Substitutions in a minibinder against a DUF3846 domain-containing protein

The binder covers a mixed surface on its target, a DUF3846 domain-containing protein from Bacillaceae. Isoleucines from a target helix form a hydrophobic patch with a phenylalanine and a tryptophan. Beside it lie a strand bearing a tyrosine and a threonine-rich loop, both with backbone groups open to hydrogen bonding. All structures and binding effects here are computed, and however reasonable they look, none has been measured.

Target sequence: MTILHLSTKNKEFEEKQLDNFNIDAIQGMVNGSPEALYLPENIVLWKNPKAAVLNEEKTLVLRHEGEMSDYIHGEIVVTGTDGTKTTALNEEQKKQFKDQLEKVEVDGETLYAVNY

Starting binder, 70 residues: MSLEERFRRALAEARRALERYRGRRRSYYAWLFRAVKRAAERGDEPLDDLMLLTYIQQLRKFARRVLADQ

The predicted pose of the binder on its target:
């Protein structure tokens, strides 16, 4: 089951295979209790809300209505949903997610930005 | 406590925040609350645990947003 993963090491979204969609699997990938950000087109972004206090690197910029809203720190996982179940990303969802990504400069580093 | 109990509590908290809201955006927040509730309860199938967690977090964020907009 295909998902997108952004690691702290290369800060690029890569396709990965995940065998099961359960809390423990997502928790292992984001290194802590996961928090969901529900995005358009039934896309869910998972992150560890405590990654900043654990001194993990910034990995993504969040924007709301064109303005910077926050930073995500640490590992990121992106899945789909049908509203009832967590799902793999289909090809349309992958394209839509990747098409909305922008590269931005933050403190001399390039990060992706996502609008939510 | 179970995820289902957390969901019921988050739903009740969101409903109370909406009931107490006196601002000008009441119709918008009522619509948004119904949309989240409908999404969480729409199917014949139970929510998986990740979607339960997603809706719990959405309802809690909704409640905080409504209370802050007073």
């Amino acid at each position: 089951m295909t998902i997108l993963h952004l690691s702290t090491k290369n800060k690029e979204f890569e396709e990965k295979q995940l065998d099961n969609f359960n809390i423990d699997a997502i928790q292992g990938m984001v290194n802590g209790s996961p928090e969901a950000l529900y995005l358009p087109e039934n896309i869910v972004l998972w992150k560890n809300p405590k990654a900043a206090v654990l001194n993990e690197e910034k990995t993504l910029v969040l924007r709301h209505e064109g303005e910077m809203s926050d930073y995500i720190h640490g590992e990121i996982v992106v899945t789909g949903t049908d509203g009832t179940k967590t799902t793999a990303l289909n090809e349309e969802q992958k394209k839509q997610f990747k098409d909305q990504l922008e590269k931005v400069e933050v403190d001399g580093e390039t990060l992706y930005a996502v609008n939510y | 406590m179970s995820l289902e109990e957390r969901f019921r509590r988050a739903l009740a908290e969101a409903r109370r925040a909406l009931e107490r809201y006196r601002g000008r955006r009441r119709s918008y927040y009522a619509w948004l609350f119904r949309a989240v509730k409908r999404a969480a309860e729409r199917g014949d199938e139970p929510l998986d645990d990740l979607m339960l967690l997603t809706y719990i977090q959405q309802l809690r964020k909704f409640a905080r947003r409504v209370l802050a907009d007073q």

Residues belong to the binder unless marked as the target's. At the start, Pro46, Leu47 and Asp48 run along the target loop at Thr84 to Thr86. Helix 3 follows, setting Leu50 in the hydrophobic patch and Thr54, Gln57 and Gln58 against the strand. Each variant is made from and compared with the reference, the best design so far.

Arg42Ala+Glu45Asp+Leu50Phe changes two residues that graze the target loop, along with the leucine that rests against target Phe21, Asn22, Ile23, Ile26, Trp46 and Thr86. Predicted affinity decreases sharply, and no reliable bound arrangement emerges. A rigid ring may fit the leucine's site poorly, though the loop substitutions could share the blame.

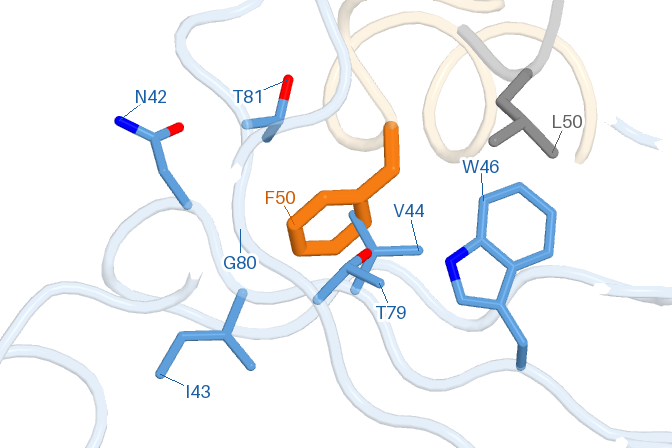
Leu50Phe near target Val44, Trp46 and Thr81, with the old side chain in gray, the new one in orange and target residues in blue. Only one of the repeated predictions is pictured each time, with dashes for its possible hydrogen bonds; the text counts only contacts that most of the models share.

In Arg42Gly+Leu47Asp+Leu50Glu+Thr54Phe, Arg42 and Leu50 change together with Leu47, which touches target Thr84, and Thr54, which touches target Ala36 and Tyr38. The variant comes out far behind in the prediction. Its position on the target is uncertain. Burying a carboxylate in the hydrophobic patch would be costly, which is one possible cause among several.

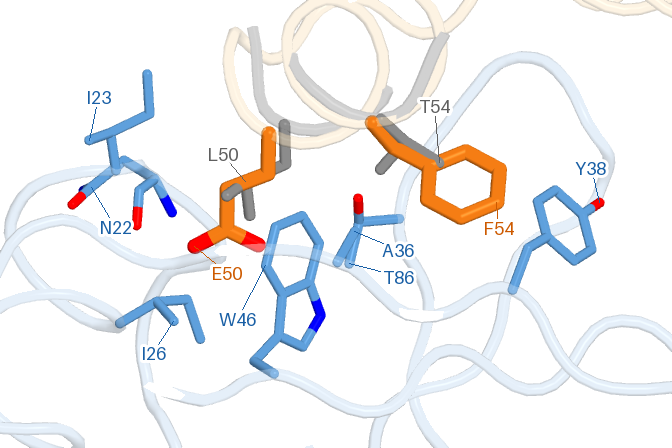
Leu50Glu and Thr54Phe, with target Ile23, Ile26, Ala36, Tyr38 and Trp46.

Leu47Ile alone reshapes the side chain lying against target Thr84. It is predicted to impair binding, so the starting design remains the reference. Branching closer to the backbone might constrain the loop, but there are no dependable contacts to support an explanation.

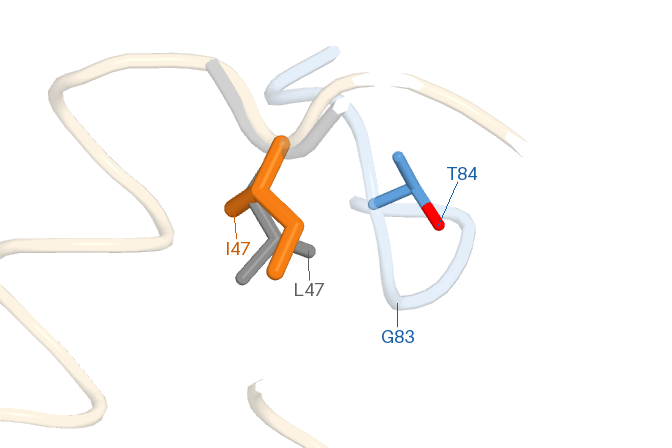
Leu47Ile beside target Gly83 and Thr84.

Gln58Thr shortens a helix 3 residue that leans on target Tyr38. Predicted affinity increases, and this variant becomes the reference. Thr58 only brushes target Tyr38, while Tyr55 now packs against that ring and Lys61 hydrogen-bonds to the backbone of target Ala36. Asp48 loses a hydrogen bond to target Thr86. The shorter side chain may help by letting its neighbors settle onto the strand.

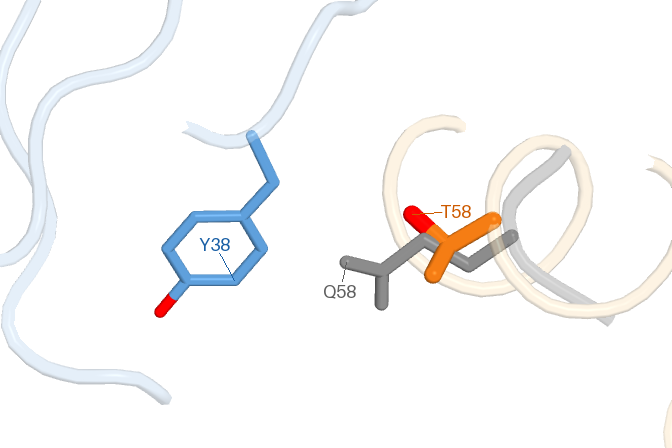
Gln58Thr beside target Tyr38.

Met51Tyr replaces a side chain that, in the starting design, nestles among target Thr81, Gly83, Thr84 and Lys85. The calculation strongly disfavors it and cannot place the binder with confidence. Flexible methionine can probably follow the contour of this loop in a way that a broad, flat ring cannot.

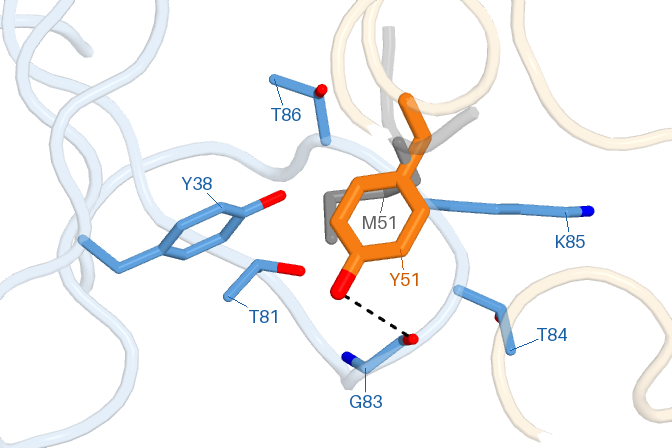
Met51Tyr with target Tyr38, Thr81 and Gly83 to Thr86.

Ala17Leu+Leu47Ile+Thr54Ala combines a helix 1 position away from the interface with the residues touching target Thr84 and the target strand at Ala36 and Tyr38. It comes out ahead in the prediction, and all three substitutions are carried forward. Ile47 keeps the loop contact, and Ala54 lightly meets target Ala36, Val44 and Trp46. Farther away, Arg24 gains a salt bridge to target Glu67 and Tyr28 packs against target His64 and Tyr116, although Lys61 loses its salt bridge to target Glu35. A small residue at 54 may let the binder seat differently and reach more surface. That remains an inference, since alanine is not tested alone, and Leu47Ile, unfavorable by itself, may simply be carried along.

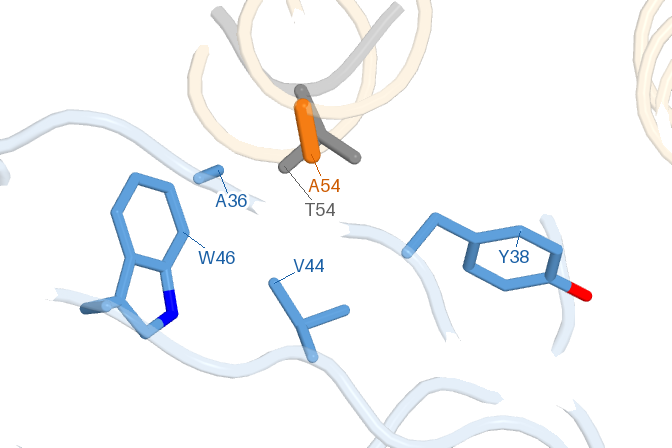
Thr54Ala with target Ala36, Tyr38, Val44 and Trp46.

Trp31Ile+Ala39Leu+Leu50Ser alters a tryptophan spread over target Tyr38, Leu39 and Pro40, an alanine just reaching the target loop, and the leucine in the hydrophobic patch. Predicted affinity decreases. Ile31 has no lasting contact, Leu39 meets target Gly83, and Ser50 trades the leucine's broad packing for a hydrogen bond to target Thr86. The new contacts probably fail to repay the nonpolar packing lost at 31 and 50.

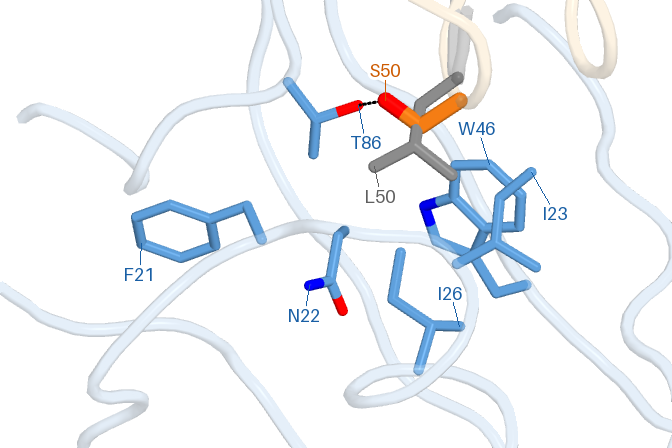
Leu50Ser with target Phe21, Ile23, Ile26, Trp46 and Thr86.

Arg42Asn+Met51Leu+Ala54Phe+Thr58Phe replaces the residues hydrogen-bonded to the target backbone at Asp82 and Tyr38 (Arg42 and Thr58), the methionine between the target's strand and loop, and the alanine facing target Trp46. It is predicted to impair binding severely. No trustworthy complex results, perhaps because two added rings crowd the contact face of helix 3.

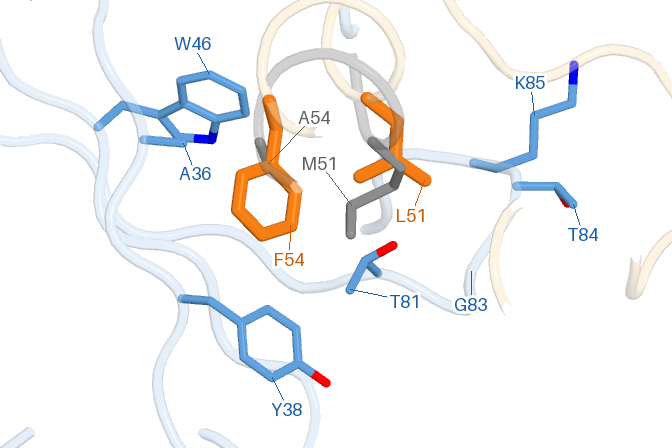
Met51Leu and Ala54Phe with target Ala36, Tyr38, Trp46, Thr81 and Thr84.

Gln57Phe replaces a glutamine that lies against target Glu35 and hydrogen-bonds to the backbone of target Ala36. This variant comes out behind in the prediction. The ring touches both target residues but cannot make the hydrogen bond, and Trp31 loses contact with target Tyr38. This stretch of backbone seems better served by a polar partner.

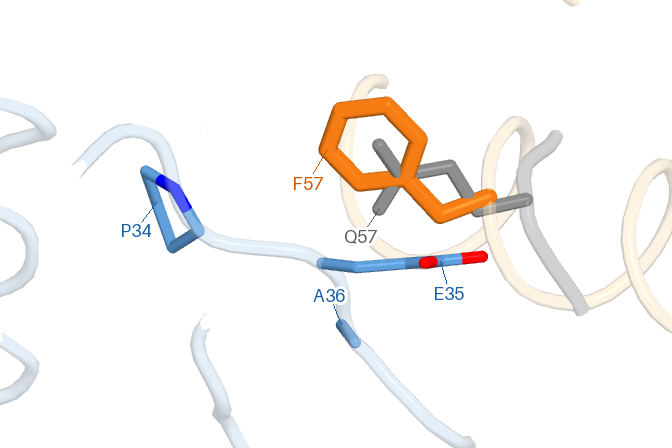
Gln57Phe beside target Pro34, Glu35 and Ala36.

Arg24Val+Ser27Thr+Glu45Asp+Asp48Val involves two regions. Arg24 pairs with target Glu67 and Ser27 skims target Glu65, while Glu45 and Asp48 make polar contacts along target Thr84 to Thr86. Predicted affinity decreases greatly, and the binding geometry is unresolved. Valine can form neither the arginine's salt bridge nor the aspartate's side-chain hydrogen bond, so both regions may suffer.

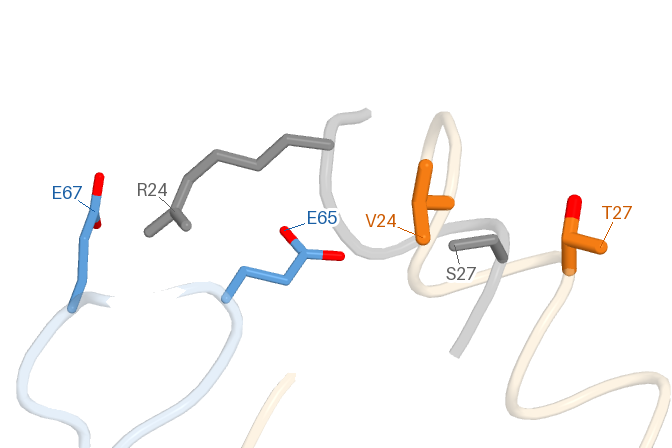
Arg24Val and Ser27Thr with target Glu65 and Glu67.

Ala54Phe, now on its own, enlarges the residue in light contact with target Ala36, Val44 and Trp46. It is heavily disfavored by the calculation. Phe54 lies on target Ala36 and Tyr38, and the binder shifts, separating Arg24 from target Glu67 and Tyr28 from target His64 and Tyr116. The ring appears to act as a wedge, gaining local packing at the expense of distant contacts. This fits both earlier variants containing Phe54.

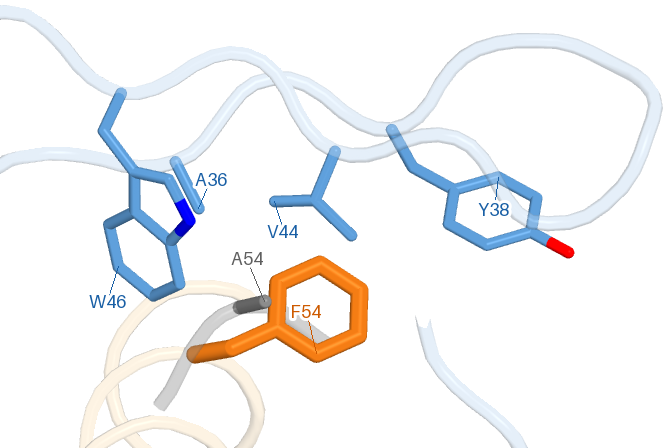
Ala54Phe with target Ala36, Tyr38, Val44 and Trp46.

Arg24Tyr+Tyr28Leu+Trp31Phe+Tyr55Asn changes the partner of target Glu67 and three aromatic residues that together cover target His64, Tyr116 and Tyr38 to Pro40. The prediction puts it far behind the reference. The binder moves, positions 24, 28 and 31 disengage, and Asn55 scarcely reaches target Tyr38. The original side chains probably hold this flank in place as a group, though their separate shares are unknown.

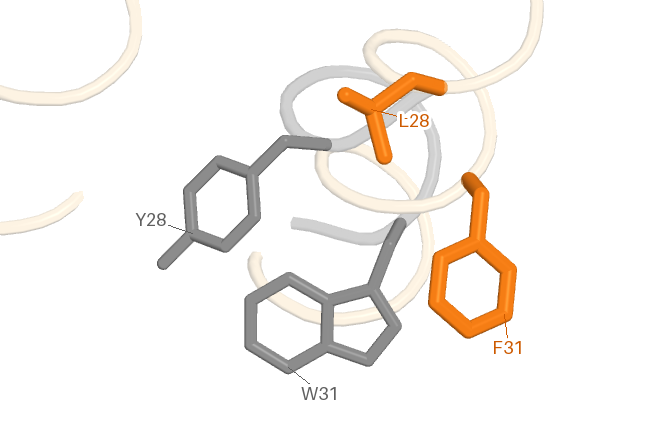
Tyr28Leu and Trp31Phe, with the earlier binder overlaid on the variant.

In Ala35Leu+Val36Ala+Phe62Met+Asp69Glu, the outgoing Ala35 grazes target Tyr38 and Phe62 rests on target Tyr116, while Val36 and Asp69 have no regular target contact. The combination is predicted to improve binding and becomes the reference. Leu35 packs against target Tyr38, which Trp31 and Leu32 release, and the other new residues make no lasting contact. Asp49 regains target Ile23 and Gln57 its hydrogen bond to target Pro34, while Glu45 loses its salt bridge to target Lys85. Better nonpolar cover for the target tyrosine is a plausible reason, but no variant isolates it.

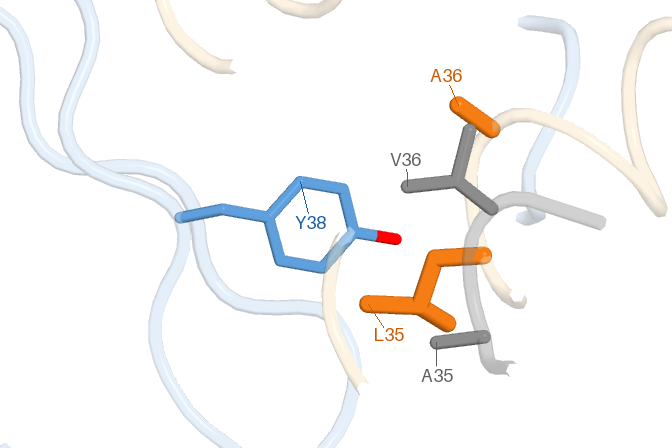
Ala35Leu and Val36Ala with target Tyr38.

Tyr55Trp enlarges a ring that touches target Tyr38 and hydrogen-bonds to the backbone of target Gly83. The calculation disfavors it. Tryptophan keeps both interactions, and although Met51 loses target Tyr38, Leu32 regains it and the Glu45 salt bridge returns. These contacts do not clearly explain the result.

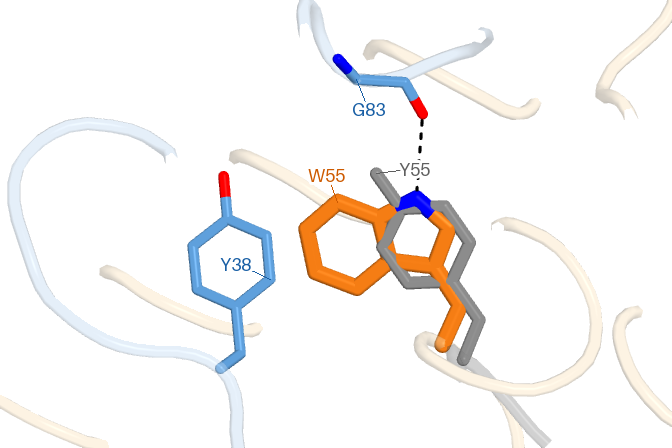
Tyr55Trp with target Tyr38 and Gly83.

Arg25Leu replaces a loop arginine resting against target His64. Predicted affinity decreases. Leu25 does not hold the target, and neighboring Arg24 loses a salt bridge to target Glu65, even as helix 2 gains contacts with target Tyr38. A long, positive side chain probably suits this acidic neighborhood better.

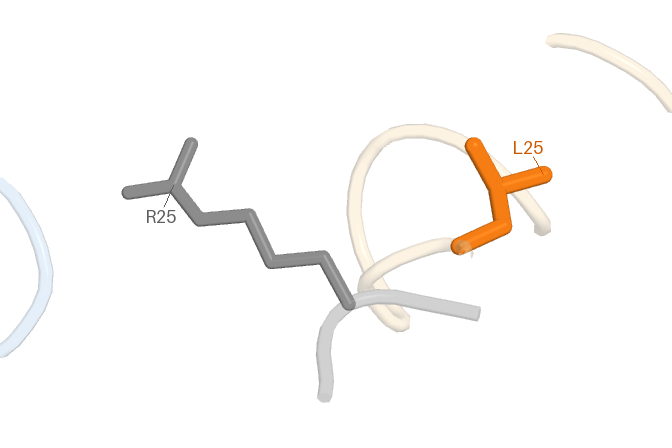
Arg25Leu, with the earlier binder overlaid on the variant.

Glu45Leu+Leu50Ile+Ala54Leu changes a hydrogen-bond partner of target Thr84, the leucine in the hydrophobic patch, and the alanine now packed against target Trp46. It is predicted to impair binding greatly, with no well-defined complex. Crowding at 54 would agree with the phenylalanine result, though the other substitutions may also contribute.

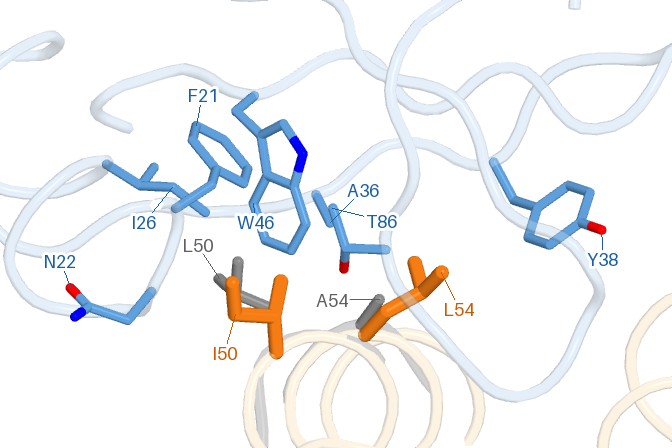
Leu50Ile and Ala54Leu with target Phe21, Ile26, Ala36, Tyr38 and Trp46.

Pro46Asp+Ile47Asn+Asp48Tyr+Gln57Tyr rewrites the segment that follows target Thr84 to Thr86 and replaces the glutamine bonded to the backbone of target Pro34 and Ala36. It comes out far behind in the prediction and cannot be reliably positioned. Backbone hydrogen bonds depend on loop shape, so replacing the proline and aspartate may disrupt even bonds that their side chains do not make.

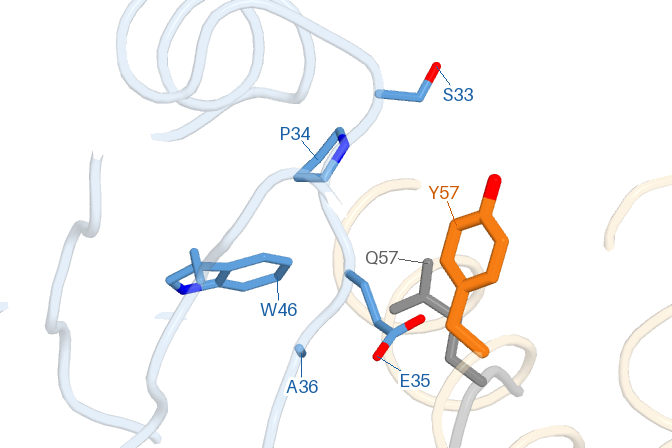
Gln57Tyr with target Pro34, Glu35, Ala36 and Trp46.

Asp49Tyr changes the first residue of helix 3, which touches target Ile23. Predicted affinity decreases steeply. Tyrosine touches the same isoleucine, so the contacts offer no explanation. Aspartate often stabilizes the start of a helix, and that role may be lost here.

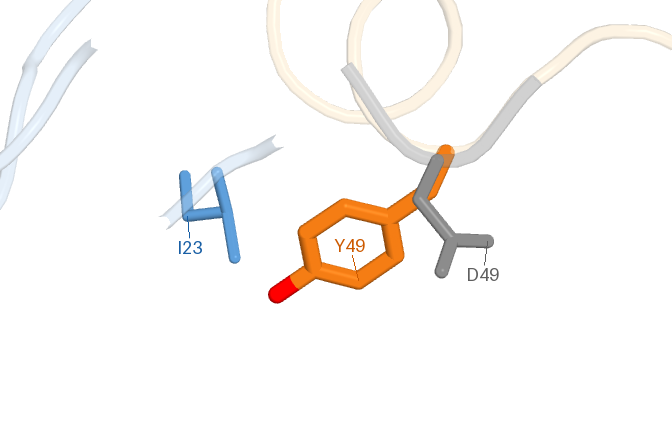
Asp49Tyr beside target Ile23.

Ile47Phe puts a ring at the loop position against target Thr84. It is disfavored by the calculation, and the reference stands. Phe47 keeps the contact, Asp48 adds interactions with target Thr86, and Tyr55 packs against target Gly83. These gains leave the outcome unexplained and show that added contacts need not improve a prediction.

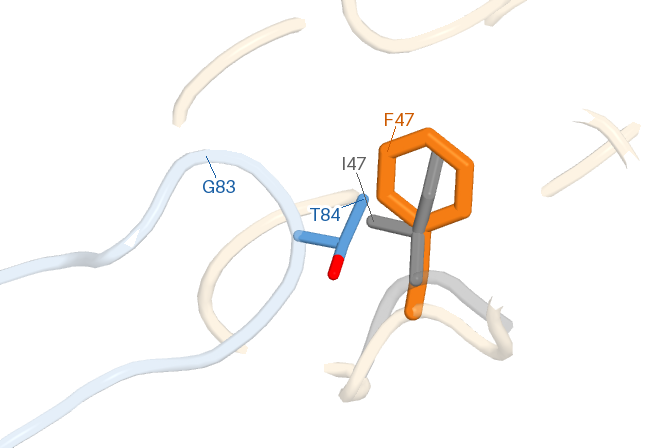
Ile47Phe beside target Gly83 and Thr84.

The best design overall is Ala17Leu+Ala35Leu+Val36Ala+Leu47Ile+Thr54Ala+Gln58Thr+Phe62Met+Asp69Glu. It comes out far ahead of the start in the prediction, with a confidently modelled interface.

Final sequence: MSLEERFRRALAEARRLLERYRGRRRSYYAWLFRLAKRAAERGDEPIDDLMLLAYIQTLRKMARRVLAEQ

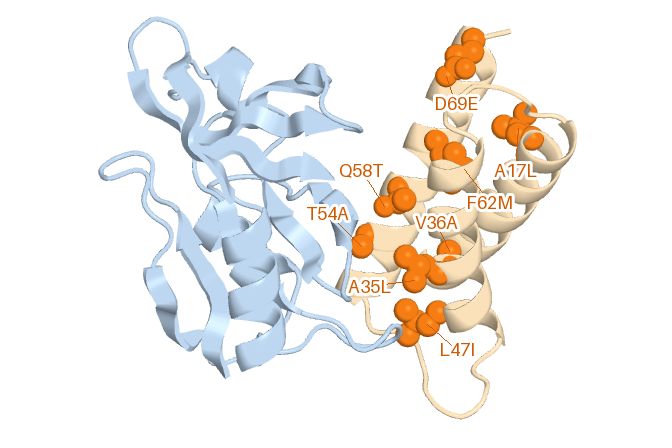
The whole final complex, with the target in pale blue, the binder in pale orange and side chains that differ from the start as orange spheres.

Against this target, the predictions favor a closely seated helix 3. Leu50 fills the patch around target Ile23, Ile26 and Trp46, flexible Met51 lies between strand and loop, and positions 54 and 58 stay small. Leu35 and Tyr55 cover target Tyr38, while Trp31 reaches target Pro40 and Tyr28 reaches target His64 and Tyr116. Around this core, the favored contacts are largely polar: Gln57 bonds to the target backbone at Pro34 and Ala36, Pro46 and Asp48 bond to the target loop, and arginines at 24 and 25 face target His64, Glu65 and Glu67.

Single substitutions argue most strongly against tyrosine at 49 or 51 and phenylalanine at 54, and also against phenylalanine at 47 or 57, tryptophan at 55 and leucine at 25. Every replacement of Leu50 or Asp48 is disfavored too, though only in combination with other changes. Overall, the predictions favor keeping the backbone hydrogen bonds and charged flank intact and avoiding added bulk where helix 3 meets the target.